The target was the cold shock-like protein CspA: MDTGTVKWFNETKGFGFITPDSGGDDLFAHFSEIRSEGYKTLAENQKVSFETKRGPKGLQAANIKPL

The starting design was a 94-residue helical minibinder: DKLKDLIKAGDIMIGDILEEMGDKEVEKEANEKKKDLESAKNYRQLRISVRKIKKFLKKKYKKMKSSPEAKEIFQMRMDNLMGLIEEIEEEENQ

The predicted pose of the binder on its target:
């Protein structure tokens, strides 16, 4: 489990990026990975927990939960 | 910066489409076209690259035999890519 902050997220288009607390590159975040009750969206500067998964072109955020 | 974010999003979304299509020759040709996307230096170059790849993939998919379920998934992933193009255009026009 890793933690970070939502850098930006476009609700209409359903994607954005998370800045990991541990450092390193920002991670791609798709709305399908959001694990929250209700609408699957993230707010700018929202604190989140997540897992890093390997995608076709590198690391992505998975199992994203608002903190 | 956001340009790097959108380049990365493009690589990922195109990768998802290629995985869905499952065609090695299309994947090889798309990966060559992705070189322009990965080297884009501004929003205009990125938009042009992503649009070219989107058009290429749509053209190749038309020639593929697939189930209605697979077509629905393909269309969903193409819609995601269109959303990326729109986001790039918004940045380009600021």
């Amino acid at each position: 489990m890793d933690t970070g902050t939502v850098k930006w997220f476009n609700e209409t288009k359903g994607f954005g990026f998370i800045t990991p607390d541990s450092g390193g590159d920002d991670l791609f975040a798709h709305f399908s990975e959001i694990r929250s009750e209700g609408y699957k969206t993230l707010a700018e500067n929202q604190k989140v927990s997540f897992e890093t998964k390997r995608g076709p072109k590198g690391l992505q955020a998975a199992n994203i939960k608002p903190l | 910066d956001k340009l790097k974010d959108l380049i990365k999003a493009g690589d990922i979304m195109i990768g998802d489409i290629l995985e869905e299509m499952g065609d090695k020759e299309v994947e090889k040709e798309a990966n060559e076209k992705k070189k322009d996307l990965e080297s884009a230096k501004n929003y205009r170059q990125l938009r042009i690259s992503v649009r070219k790849i989107k058009k290429f993939l749509k053209k190749k998919y038309k020639k593929m035999k697939s189930s209605p379920e697979a077509k629905e998934i393909f269309q969903m992933r193409m819609d995601n890519l269109m959303g990326l193009i729109e986001e790039i255009e918004e940045e380009e026009n600021q």

The site on CspA centred on the aromatic side chains of Trp8, Phe15, Phe17 and Phe28, on strands that also carried Lys7, Asn10, His30 and Gln60. Nearby loops supplied Lys13, Asp25, Asp26, Pro56 and Lys57. The binder laid helix 1 across the aromatic patch, while helix 4 met the target's Asn10, Lys13 and Phe15, and helix 2 reached its Lys57.

All structures and binding outcomes described here were computed, not measured. Each candidate added binder mutations to the baseline, meaning the best design up to that point, and was compared with it.

## Candidate 1: D5S and M13W

The predicted effect of D5S and M13W on binding was strongly negative. In helix 1, Asp5 had formed a salt bridge with the target's Lys7, hydrogen-bonded to its Trp8 and rested against its Trp8 and Phe17. Binder Met13 had covered target Phe15 and Phe28. The variant could not be placed reliably on CspA. Serine lacks the charge for that bridge and tryptophan may have been too bulky, so either could have been responsible.

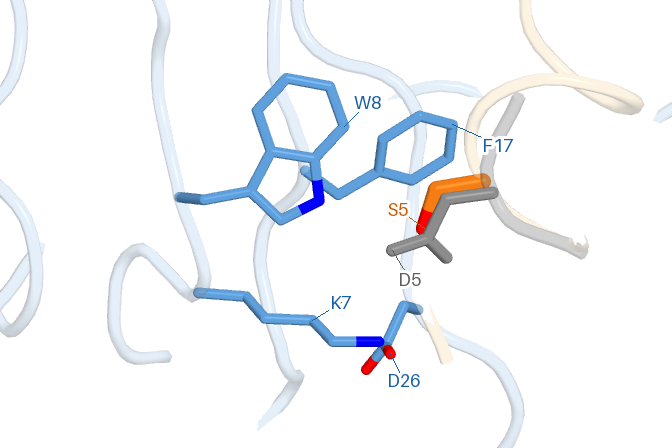
D5S is overlaid on the earlier pose near target Lys7, Trp8, Phe17 and Asp26, with the old side chain gray, the new one orange and target residues blue. The close-ups each come from a single predicted structure, whose polar contacts are dashed; only those that persist from model to model count as bonds in the text.

## Candidate 2: D5F and G83E

With D5F and G83E in place, modelled binding was far weaker than for the baseline, and no dependable pose emerged. Phenylalanine could reproduce neither the salt bridge nor the side-chain hydrogen bond of binder Asp5. Gly83, in helix 4, had only grazed target Lys13 and Phe15, and the share of the loss due to glutamate there was unknown.

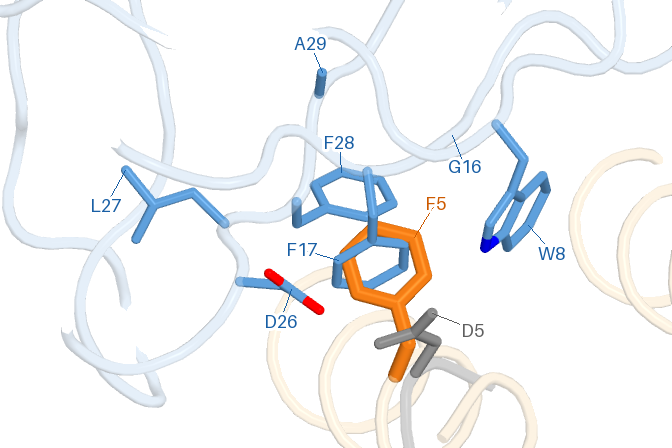
D5F is overlaid on the earlier pose among target residues including Trp8, Phe17, Asp26 and Phe28.

## Candidate 3: K2H and D5M

Against the baseline, K2H with D5M was predicted to lose heavily on binding. Lys2 and Asp5 of helix 1 had both lain against target Trp8, and the positions of their replacements were uncertain. Methionine often suits aromatic surfaces, but here it may have been a poor exchange for the polar contacts of aspartate.

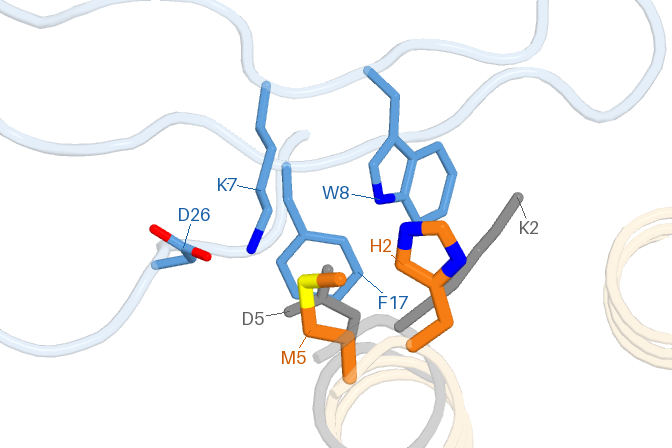
D5M and K2H are shown with target Lys7, Trp8, Phe17 and Asp26.

## Candidate 4: D1H and K8E

The variant carrying D1H and K8E was expected to bind about as well as the baseline. Binder position 1 only brushed target Lys7 in either form. In helix 1, Glu8 kept the packing of Lys8 against target Phe17 but lost the hydrogen bond to the target's Asp26 backbone. The salt bridge from binder Glu87 to target Lys13 also disappeared, suggesting that neither link was indispensable. The mutations were not kept.

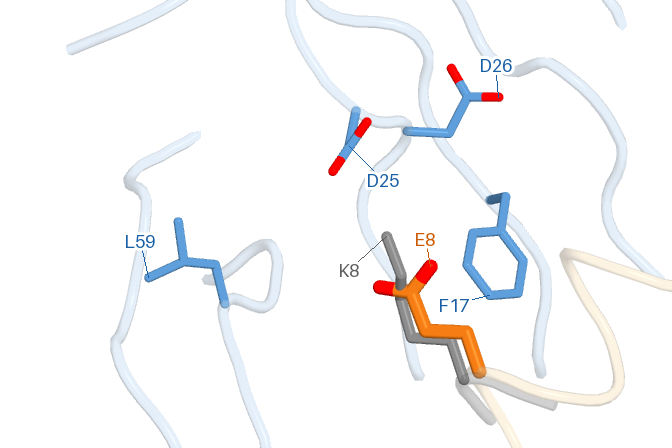
K8E is shown with target Phe17, Asp25, Asp26 and Leu59.

## Candidate 5: D5E and K8M

The computed affinity conferred by D5E and K8M trailed that of the baseline. No trustworthy arrangement was found for the complex. Glutamate preserved the charge of binder Asp5, but its extra length may have fitted poorly beside target Lys7 and Trp8. Methionine, meanwhile, lacked the amine that binder Lys8 could offer the backbone of target Asp26.

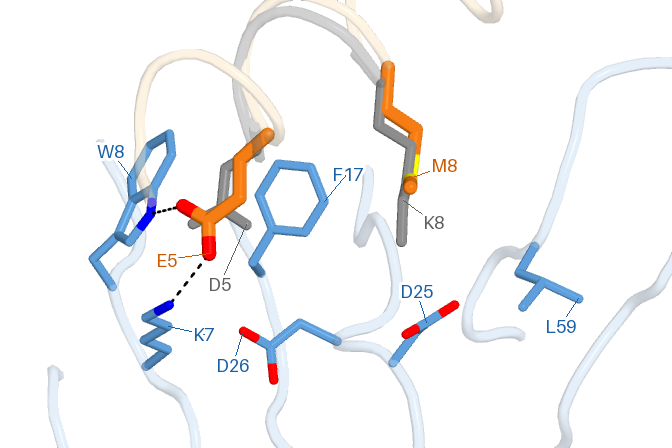
D5E and K8M are shown with target residues including Lys7, Trp8, Phe17 and Asp26.

## Candidate 6: K2I and E90H

As a result of K2I and E90H, predicted affinity was lost. Binder Lys2 had leaned on target Trp8, and Glu90 in helix 4 had formed a salt bridge with target Lys13. The new contacts could not be established. Removing the acid was a plausible cause, as was setting a branched side chain against the tryptophan.

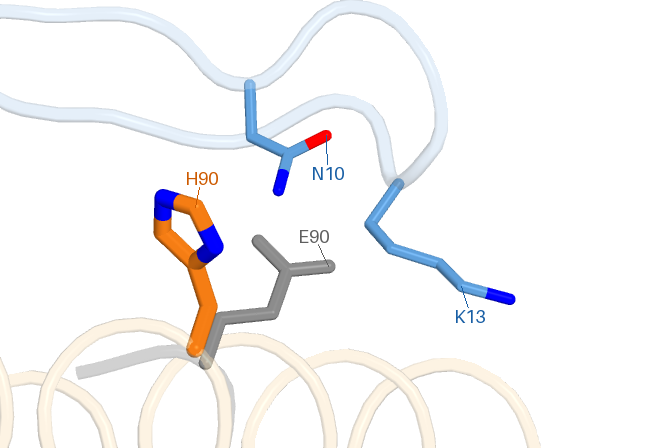
E90H is shown with target Asn10 and Lys13.

## Candidate 7: A9Y and L84W

The modelled effect of A9Y and L84W on binding was severely negative. Ala9 of helix 1 had nestled among target Phe15, Phe17 and Phe28, and Leu84 of helix 4 had met the same Phe15. The variant had no well-defined pose. Large rings at such close-fitting positions probably held the helices away from the surface.

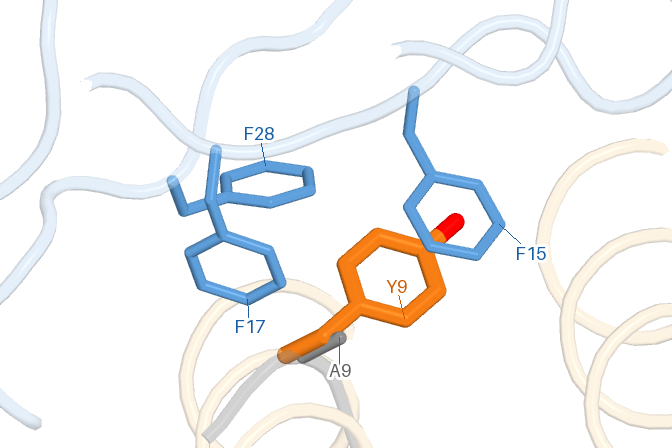
A9Y is shown with target Phe15, Phe17 and Phe28.

## Candidate 8: E19F and E90D

With E19F and E90D in place, predicted binding was about the same as for the baseline. Glu19 of helix 1 had scarcely reached target Pro56, and phenylalanine found no lasting partner there. Binder Asp90 kept the salt bridge to target Lys13, so the shorter acid appeared sufficient. Neither mutation was carried forward from this candidate.

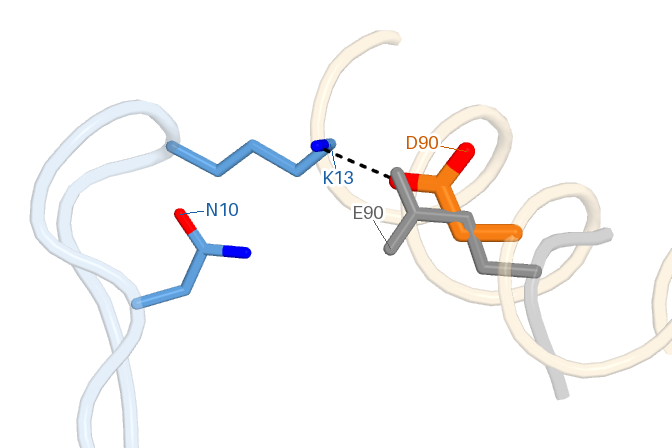
E90D is shown with target Asn10 and Lys13.

## Candidate 9: M13E and E87Q

Against the baseline, M13E with E87Q was expected to lose on binding. The first mutation put a charge where methionine had covered target Phe15 and Phe28. The second neutralized binder Glu87, which had hydrogen-bonded to target Asn10 and formed a salt bridge with target Lys13. The resulting geometry was unclear, but burying an acid and losing a charge pair could each have been costly.

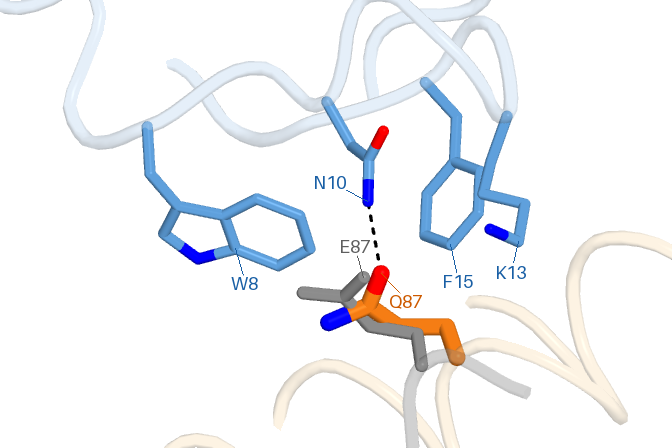
E87Q is shown with target Trp8, Asn10, Lys13 and Phe15.

## Candidate 10: K8R and G83L

The variant carrying K8R and G83L was predicted to bind far more avidly than the baseline, and replaced it. Like the lysine before it, binder Arg8 lay against target Phe17 and hydrogen-bonded to the target's Asp26 backbone. Binder Leu83 now packed against target Lys13, which glycine had hardly reached, plausibly using the hydrocarbon part of that lysine.

Contacts also shifted elsewhere. Target Lys57 gained packing from binder Ile12 and salt bridges from binder Asp16 and Glu19, and was no longer near the like charge of binder Lys34. Binder Ala9 lost its contact with target Phe15. The gain could not be assigned to either mutation alone.

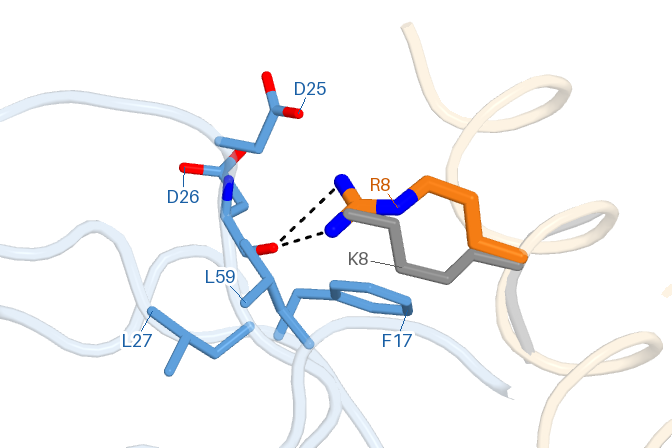
K8R is shown with target Phe17, Asp25, Asp26, Leu27 and Leu59.

## Candidate 11: L84F and E87R

The modelled affinity conferred by L84F and E87R fell far below that of the new baseline. Both original helix 4 residues had touched target Phe15, and Glu87 had also engaged target Asn10 and Lys13. No reliable complex was obtained. Arginine may have repelled that lysine, while phenylalanine may have crowded the target's ring.

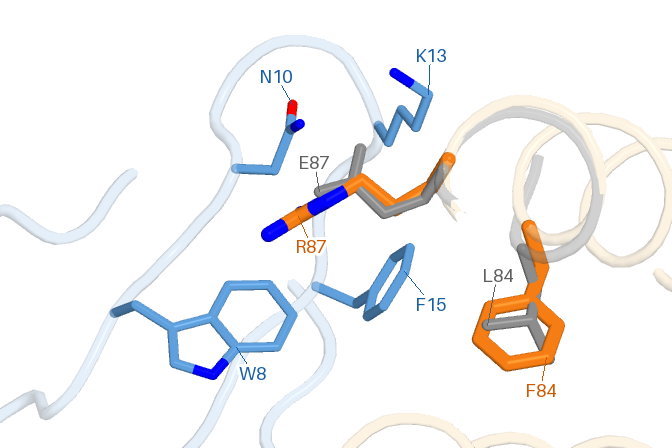
E87R and L84F are overlaid on the earlier pose near target Trp8, Asn10, Lys13 and Phe15.

## Candidate 12: D11T and I12V

As a result of D11T and I12V, computed affinity was neither gained nor lost, and the baseline stood. In helix 1, position 11 stayed at the fringe of target Lys57. Binder Val12 gave up isoleucine's contact with that lysine but still met target Phe28 and Gln60, which was apparently enough.

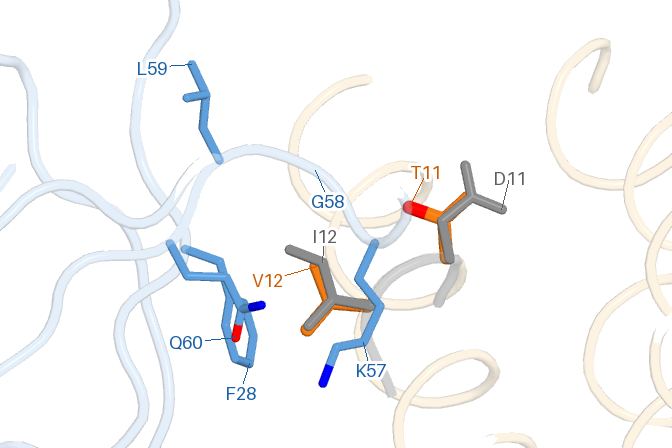
I12V and D11T are shown with target residues including Phe28, Lys57 and Gln60.

## Candidate 13: R8K and L84A

The predicted effect of R8K and L84A on binding was sharply negative. The variant's placement was uncertain. Lysine at binder position 8 had earlier made the same contacts as arginine, with target Phe17 and Asp26, whereas alanine would remove most of the side chain that binder Leu84 had set against target Phe15. That made L84A a suspect, although a cost from losing arginine could not be excluded.

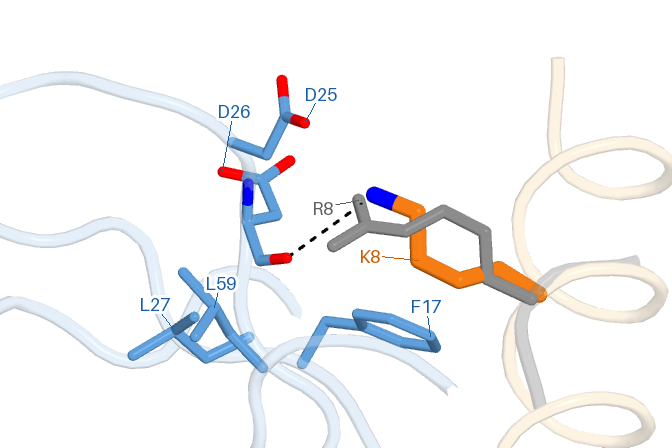
R8K is shown with target Phe17, Asp25, Asp26, Leu27 and Leu59.

## Candidate 14: D1W and M13W

With D1W and M13W in place, computed binding was much weaker than for the baseline, with no convincing pose. Binder Asp1 had made only glancing contact with target Lys7, while binder Met13 had sat on target Phe15 and Phe28. Together with candidate 1, this suggested that rigid tryptophan fitted poorly in place of flexible methionine, though neither candidate isolated that change.

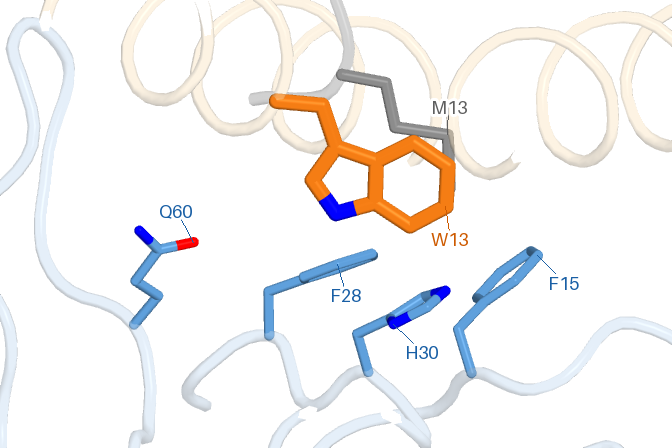
M13W is shown with target Phe15, Phe28, His30 and Gln60.

## Candidate 15: D11R and E90D

Against the baseline, D11R with E90D was predicted to win on binding, and both were carried forward. Where binder Asp11 had only skimmed target Lys57, the longer Arg11 hydrogen-bonded to the backbone of target Pro56. Binder Asp90 retained the salt bridge to target Lys13, and binder Glu19 gained packing against target Lys57. E90D had been part of a tie in candidate 8, so Arg11 seemed the likelier source of the gain, but it was not tested alone.

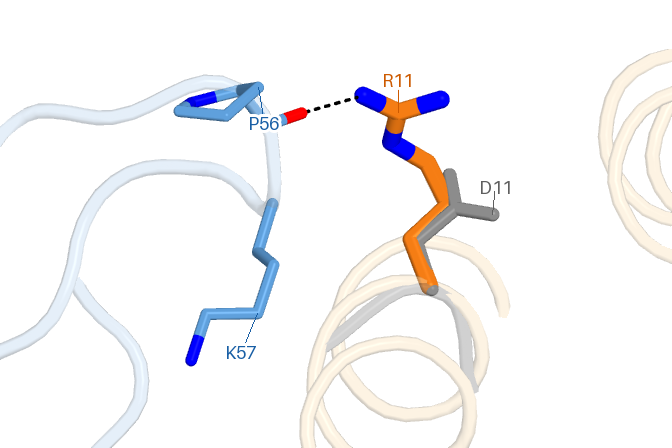
D11R is shown with target Pro56 and Lys57.

## Candidate 16: G15E and L83Q

The variant carrying G15E and L83Q was expected to bind far less avidly than the updated baseline. Gly15 of helix 1 had just reached target Lys57, and binder Leu83 had rested on target Lys13. The new contacts were unresolved. Glutamate may have lacked room despite its complementary charge, and polar glutamine may have packed less well than leucine.

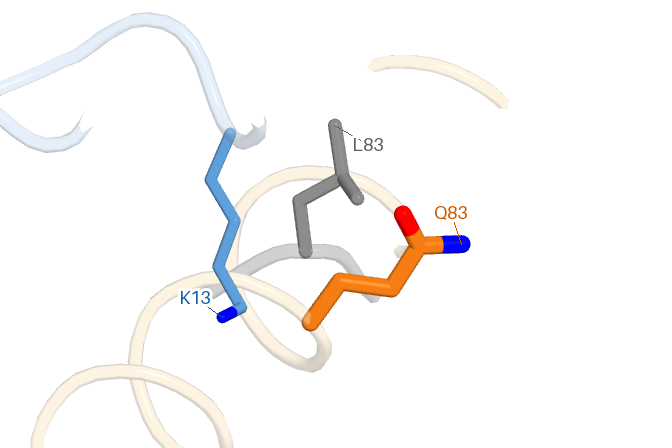
L83Q is overlaid on the earlier pose beside target Lys13.

## Candidate 17: D16I and N80R

The predicted affinity conferred by D16I and N80R lagged far behind that of the baseline. Asp16 of helix 1 had formed a salt bridge with target Lys57, which isoleucine could not make. Asn80 of helix 4 had lightly touched target His30, where arginine may have been too large. Without a credible pose, both explanations remained tentative.

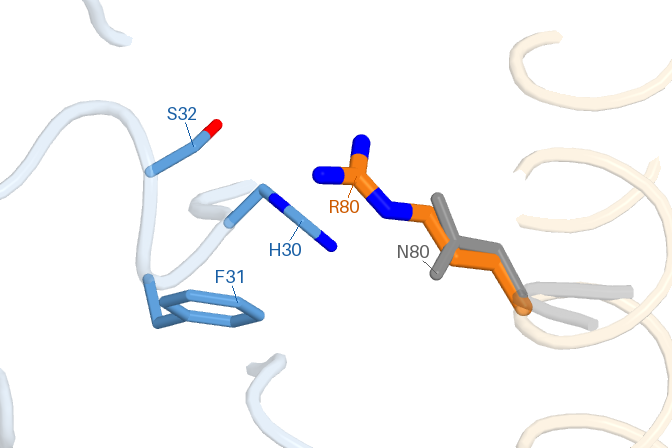
N80R is overlaid on the earlier pose near target His30, Phe31 and Ser32.

## The best design

Candidate 15 was the best overall. It carried K8R, D11R, G83L and E90D, and was predicted to bind far better than the starting design.

Its sequence was: DKLKDLIRAGRIMIGDILEEMGDKEVEKEANEKKKDLESAKNYRQLRISVRKIKKFLKKKYKKMKSSPEAKEIFQMRMDNLMLLIEEIEDEENQ

Its interface was modelled with confidence. In this complex, binder Arg8 lay against target Phe17 and Asp25 and formed a salt bridge with the latter, in place of the earlier hydrogen bond to the target's Asp26 backbone.

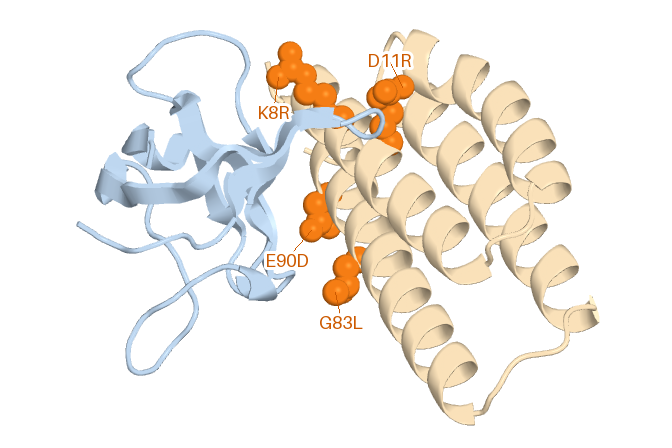
The whole final complex is shown with the target pale blue, the binder pale orange and the side chains that differ from the start as orange spheres.

## What CspA wants from a binder

The predictions favored covering the target's aromatic patch with small or medium nonpolar side chains: binder Leu6, Ala9, Ile12, Met13 and Leu84, with valine tolerated at 12. Beside them, binder Lys2 and Asp5 met target Trp8, and Asp5 paired with target Lys7.

Around the rim, they favored complementary charge and sufficient reach. Target Lys13 was served by binder Leu83, Glu87 and either acid at 90, and target Lys57 by binder Asp16 and Glu19. Arginines at binder positions 8 and 11 reached the target's Asp25 and Pro56 backbone, respectively.

The predictions disfavored candidates that replaced binder Lys2 or Asp5, put large aromatics at 9, 13 or 84, trimmed Leu84 to alanine, or removed the acid at 16, 87 or 90. The same held for those with glutamate at 13 or 15, arginine at 80, or glutamate or glutamine at 83. Because mutations always came in pairs, these cautions were best supported where losses recurred with different partners, above all at binder positions 5, 13 and 84.